The nanobody in this study covered a patch of β-strands and lysine-rich loops on the large ribosomal subunit protein uL14m from Dictyostelium. The strands offered hydrophobic side chains, an aspartate and exposed backbone.

Target: MIIKGSNFSVMDNSGARKVQCIQTLEGKKPTSLLRVGDKIVVVIKKMEKRKGGKYKLKVKKSDVCYAVIVKSKQPVRRKSGIIVNAGENGVILLTKTKEPIGTRLTGVVFKEVQRTGLLKNVSISKYII

Starting nanobody: QVQLVETGGGLVQAGGSLRLSCVASGGTLSDYNVGWFRQAPGKERDFVAGIMAAGGDTYYQDSVKGRFTISRDNAKNTVYLQMNSLKPEDTAVYYCKANRFEGDGGYGSYSVWGRGTLVTVSS

Residues are numbered sequentially along each chain, not by an antibody scheme. Every structure and outcome here was a prediction, not a laboratory measurement.

At the start, the binder's framework residues F37, F47 and W113 lay against the target's I22, V43, S62 and V64. The binder's N33 and N99 hydrogen-bonded to the backbone of target V64, while binder K97 and D62 formed salt bridges with target D63 and K4, respectively. Each variant was built on, and compared with, the best design so far, called the reference.

## Variant 1: T58E/N99S

With T58E in CDR2 and N99S in CDR3, computed binding went down. The binder's T58 had only grazed target Q23, whereas its N99 had rested on target D63 and bonded to the V64 backbone. Serine may be too short for that bond, but the variant could not be placed reliably, and neither change was isolated.

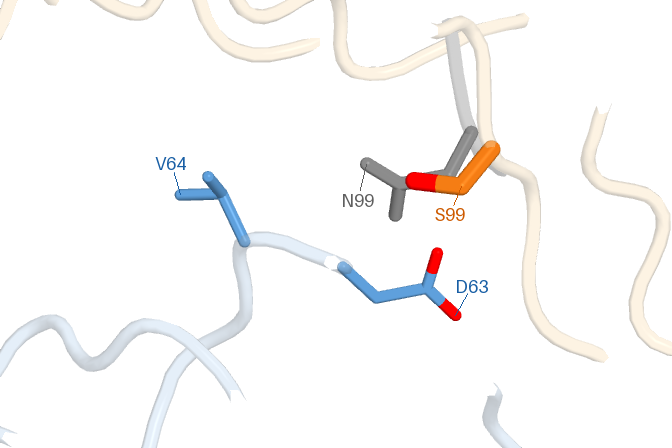
N99S beside target D63 and V64, with the old side chain gray, the new one orange and target residues blue. These views use one predicted model apiece and draw its polar contacts as dashes; the description keeps to bonds found in a majority of the models.

## Variant 2: S111W

S111W, in CDR3, brought a large predicted loss. The serine had sat at the edge of contact with the target's K60 and D63, and tryptophan left no dependable pose. A bulky indole ring probably did not fit there.

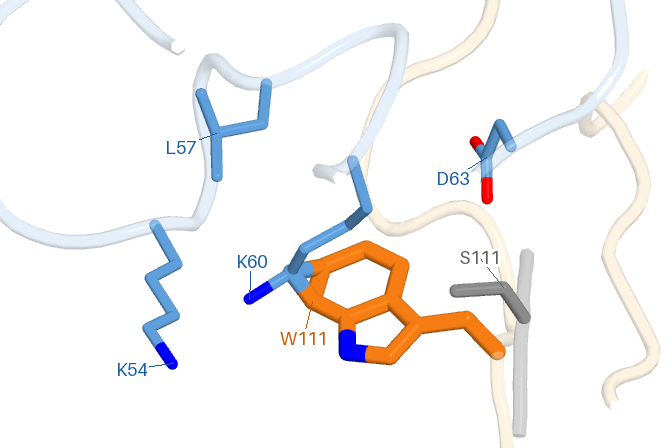
S111W with target K54, L57, K60 and D63.

## Variant 3: F101Y/G108E

Predicted affinity was higher with the CDR3 pair F101Y/G108E, which became the reference. The phenylalanine had packed against the target's V59, C65 and I101. Tyrosine kept V59 and I101, added K58 and D63, and hydrogen-bonded to D63, a partner that binder S109 lost along with its other contacts. Binder G108 had brushed target L57 and K58, while the glutamate found no lasting partner. The new hydroxyl was the likelier cause, though it was not tested alone.

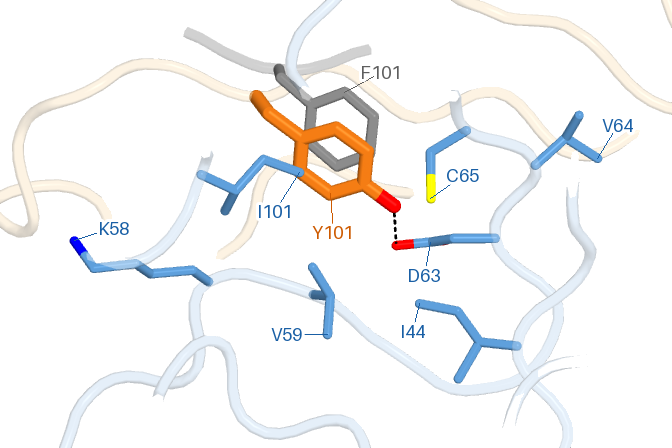
F101Y among target I44, K58, V59, D63, V64, C65 and I101.

## Variant 4: Y101L/Y107L

The modelled interaction got weaker with Y101L/Y107L, both in CDR3. Leucine at binder position 101 touched only target C65, giving up the tyrosine's broad packing and its bond to D63. Either residue at binder position 107 merely skimmed target K56, so the loss more plausibly came from position 101.

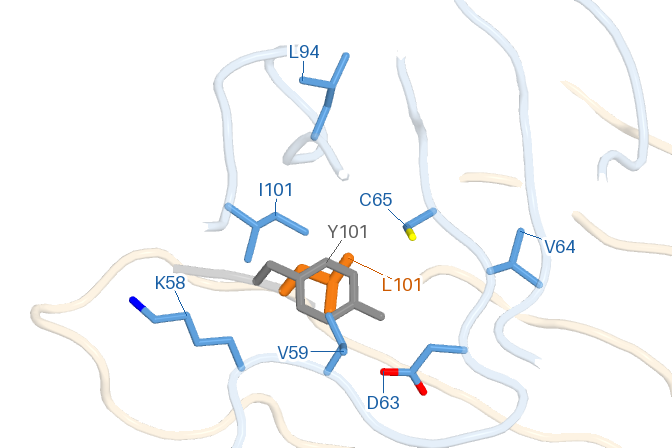
Y101L with target K58, V59, D63, V64, C65, L94 and I101.

## Variant 5: A53L/S111T

Combining A53L in CDR2 with S111T sent computed binding sharply down. The binder's A53 had lain just within reach of target K96, and its S111 near target K60 and D63. No trustworthy pose emerged. Both changes enlarged small residues, so either could have crowded the interface.

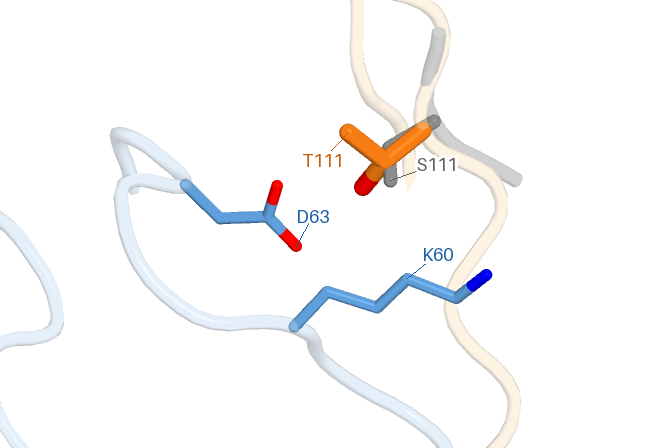
S111T near target K60 and D63, with the variant laid onto the earlier design's pose.

## Variant 6: D31N/Y107Q

D31N in CDR1, together with Y107Q, gave a predicted gain, and both were carried forward. Binder residue 31 stayed in marginal contact with target K96, and residue 107 lost its faint touch on target K56. The binder's K97 also lost a hydrogen bond to the backbone of target K61. These contacts did not explain the improvement.

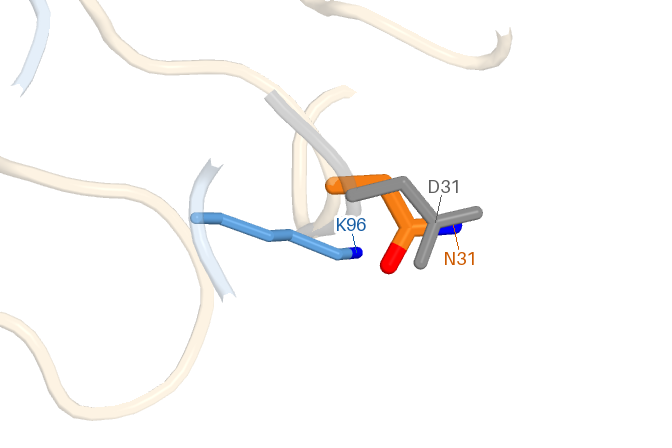
D31N next to target K96.

## Variant 7: D104N

The predicted effect of D104N, in CDR3, was strongly negative. The aspartate had packed on target T95, whereas asparagine only glanced off target P100, G102 and N121. Binder K97 regained its bond to target K61, to no avail. Since the two side chains are nearly the same shape, the carboxylate probably mattered beside this lysine-rich surface.

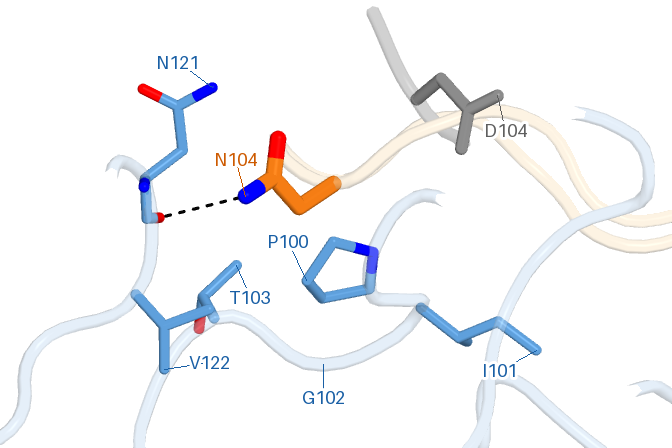
D104N with target P100, I101, G102, T103, N121 and V122, the old binder laid onto the new pose.

## Variant 8: D104T/S111P

Predicted affinity was far lower for D104T/S111P. With no reliable pose, the fate of the contacts with target T95, K60 and D63 was unknown. Threonine removed the binder's carboxylate and proline would constrain the CDR3 backbone, so either might have been responsible.

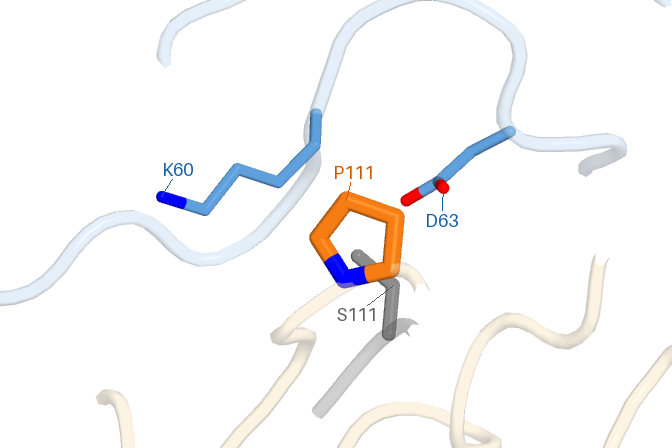
S111P beside target K60 and D63.

## Variant 9: Y101L/D104E

Y101L/D104E made the modelled interaction much weaker. The leucine held on to target C65 and I101 but lost K58, V59 and D63. The glutamate left target T95 without settling elsewhere. Keeping the negative charge did not rescue this pair, perhaps because length also mattered at binder position 104.

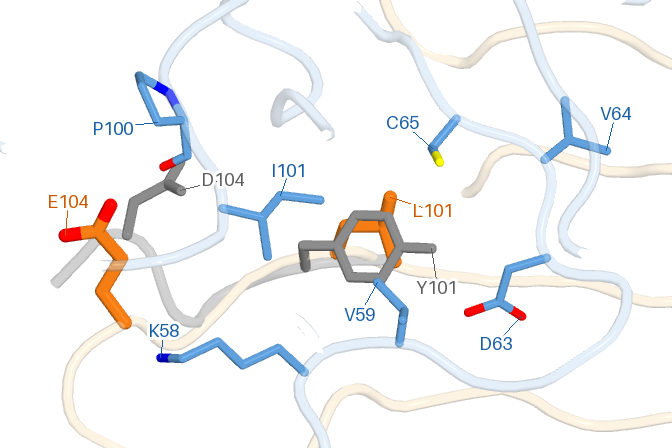
Y101L/D104E with target K58, V59, D63, V64, C65, P100 and I101.

## Variant 10: D104R

Computed binding went down with D104R. Arginine gave up target T95 and only brushed target E99. Elsewhere, binder E102 gained a salt bridge to target K96, which may have softened the loss. Reversing the charge cost less than neutralizing it had, so charge alone could not account for this position.

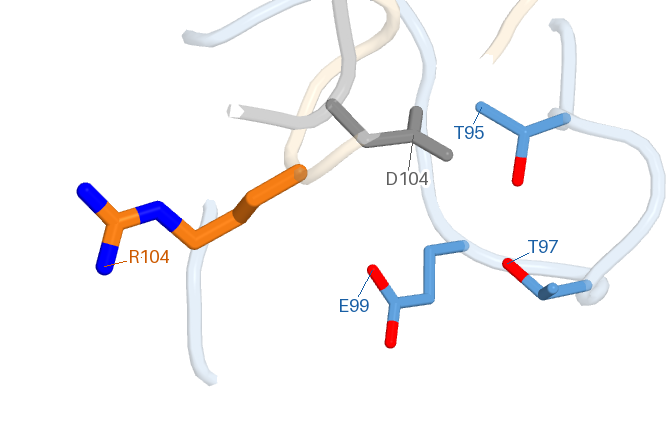
D104R near target T95, T97 and E99.

## Variant 11: Y59S

For Y59S, in CDR2, the predicted effect was positive, and this became the reference. The tyrosine had lain on target Q23 and V41, while serine touched I22 instead. The binder's nearby D57 now packed on target L25 and hydrogen-bonded to target Y66. Removing the ring apparently let CDR2 settle more favorably against the strands.

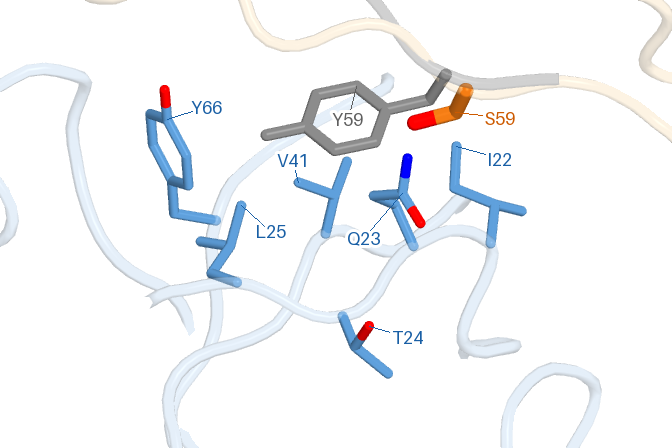
Y59S with target I22, Q23, T24, L25, V41 and Y66.

## Variant 12: N99S/E102I

A predicted loss followed N99S/E102I in CDR3. Serine still touched target D63 but missed the asparagine's bond to the V64 backbone. Isoleucine forfeited the glutamate's salt bridge with target K58 and scarcely reached T95. Two polar links disappeared together, so their separate costs were unknown.

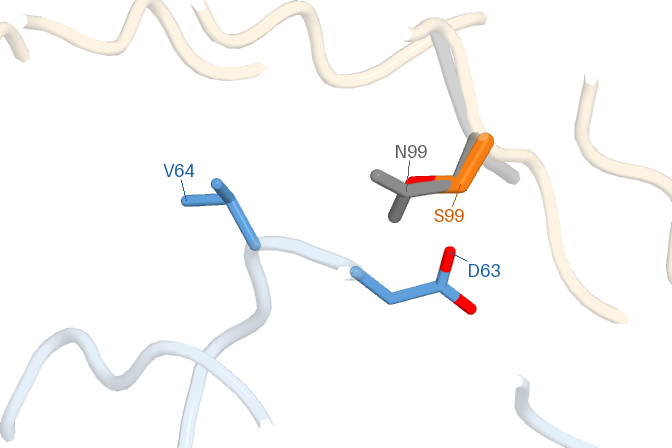
N99S alongside target D63 and V64.

## Variant 13: N31V/N33I

With N31V/N33I in CDR1, predicted affinity was lower. In the reference, binder N31 hydrogen-bonded to target K96, and N33 to the target's V64 backbone. Aliphatic side chains can make neither bond: valine hardly met K96, and isoleucine simply packed on V64. Binder D57 also slipped off target L25.

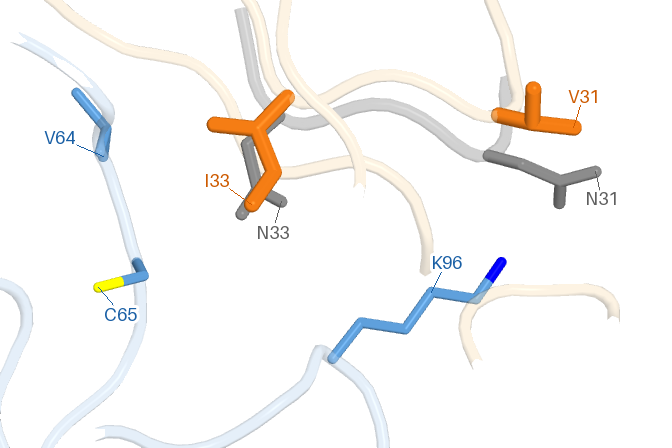
N31V/N33I with target V64, C65 and K96.

## Variant 14: S59R

The modelled interaction weakened with S59R. Arginine kept the serine's contact with target I22 and added Q23 and V41, but binder D57 lost its packing on target L25. As with tyrosine, a large side chain here seemed to hinder its neighbor, despite touching more of the target itself.

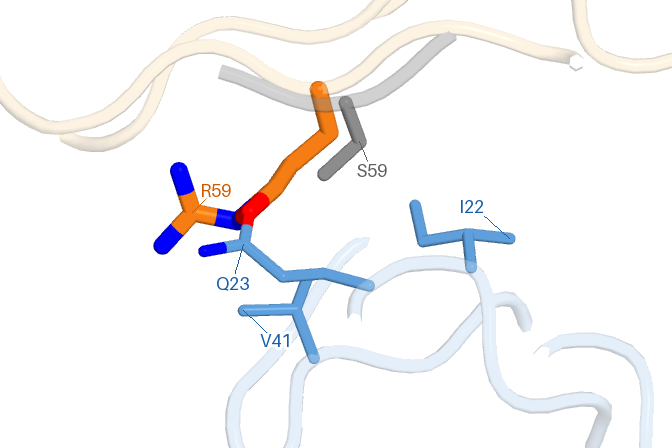
S59R against target I22, Q23 and V41.

## Variant 15: Y101L/S109A

Y101L/S109A lowered computed binding. Leucine packed on target D63, C65 and I101, but lost K58, V59 and the hydrogen bond to D63. Alanine touched target K58 without the serine's bond to its backbone, and binder N31 let go of target K96. Either missing hydroxyl could have contributed.

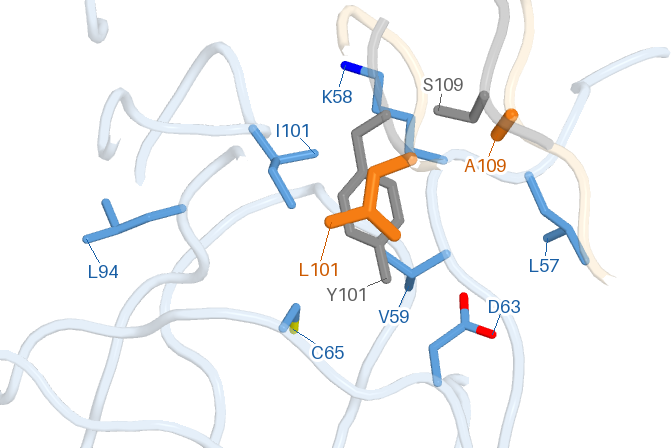
Y101L/S109A among target L57, K58, V59, D63, C65, L94 and I101.

## Variant 16: N33S

Predicted affinity was essentially unchanged by N33S, and the reference stayed. Serine lost the bond to the target's V64 backbone and made only faint contact, while binder K97 recovered its bond to the target's K61 backbone. The asparagine's bond was apparently dispensable, or offset by that exchange.

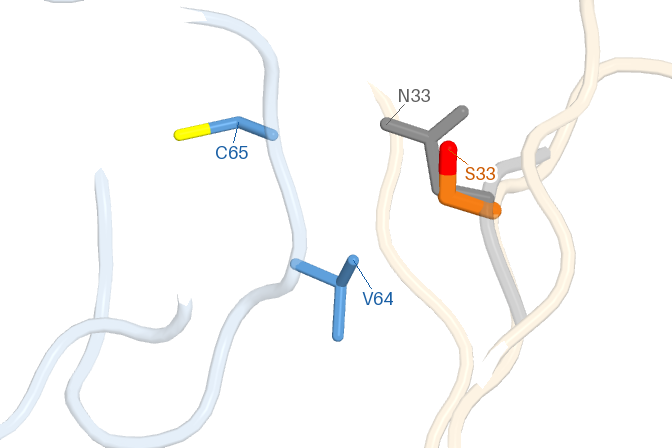
N33S beside target V64 and C65.

## The resulting design

The best design was variant 11, carrying D31N/Y59S/F101Y/Y107Q/G108E. Its predicted binding was far stronger than that of the starting nanobody, and its interface was modelled with confidence.

Final nanobody: QVQLVETGGGLVQAGGSLRLSCVASGGTLSNYNVGWFRQAPGKERDFVAGIMAAGGDTSYQDSVKGRFTISRDNAKNTVYLQMNSLKPEDTAVYYCKANRYEGDGGQESYSVWGRGTLVTVSS

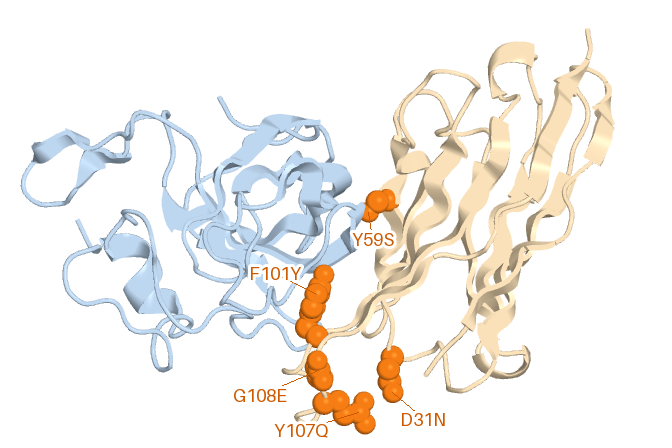
The whole final complex, with the target pale blue, the binder pale orange and the side chains that differ from the start as orange spheres.

## What the target asked of a binder

The predictions favored hydrophobic cover for the target's strands, bordered by polar contacts. The binder's F37, F47, M52 and W113 supplied that cover, and its K97 and D62 paired with target D63 and K4, although none of these binder residues was varied.

In CDR3, the predictions favored tyrosine at 101, whose ring spanned the target's V59, C65 and I101 while its hydroxyl could reach D63. Aspartate at binder position 104, finally paired with target K96, outperformed every variant that replaced it. The binder's N31, N99, E102 and S109 provided links to target K96, V64 and K58, but the evidence for them came only from paired changes. In CDR2, serine at 59 was preferred, probably leaving binder D57 room to meet target L25 and Y66. Binder position 33 accepted asparagine or serine.

The predictions argued against large side chains at binder positions 59 and 111, against replacing D104 and, less directly, against leucine at 101 or trading polar links for aliphatic packing.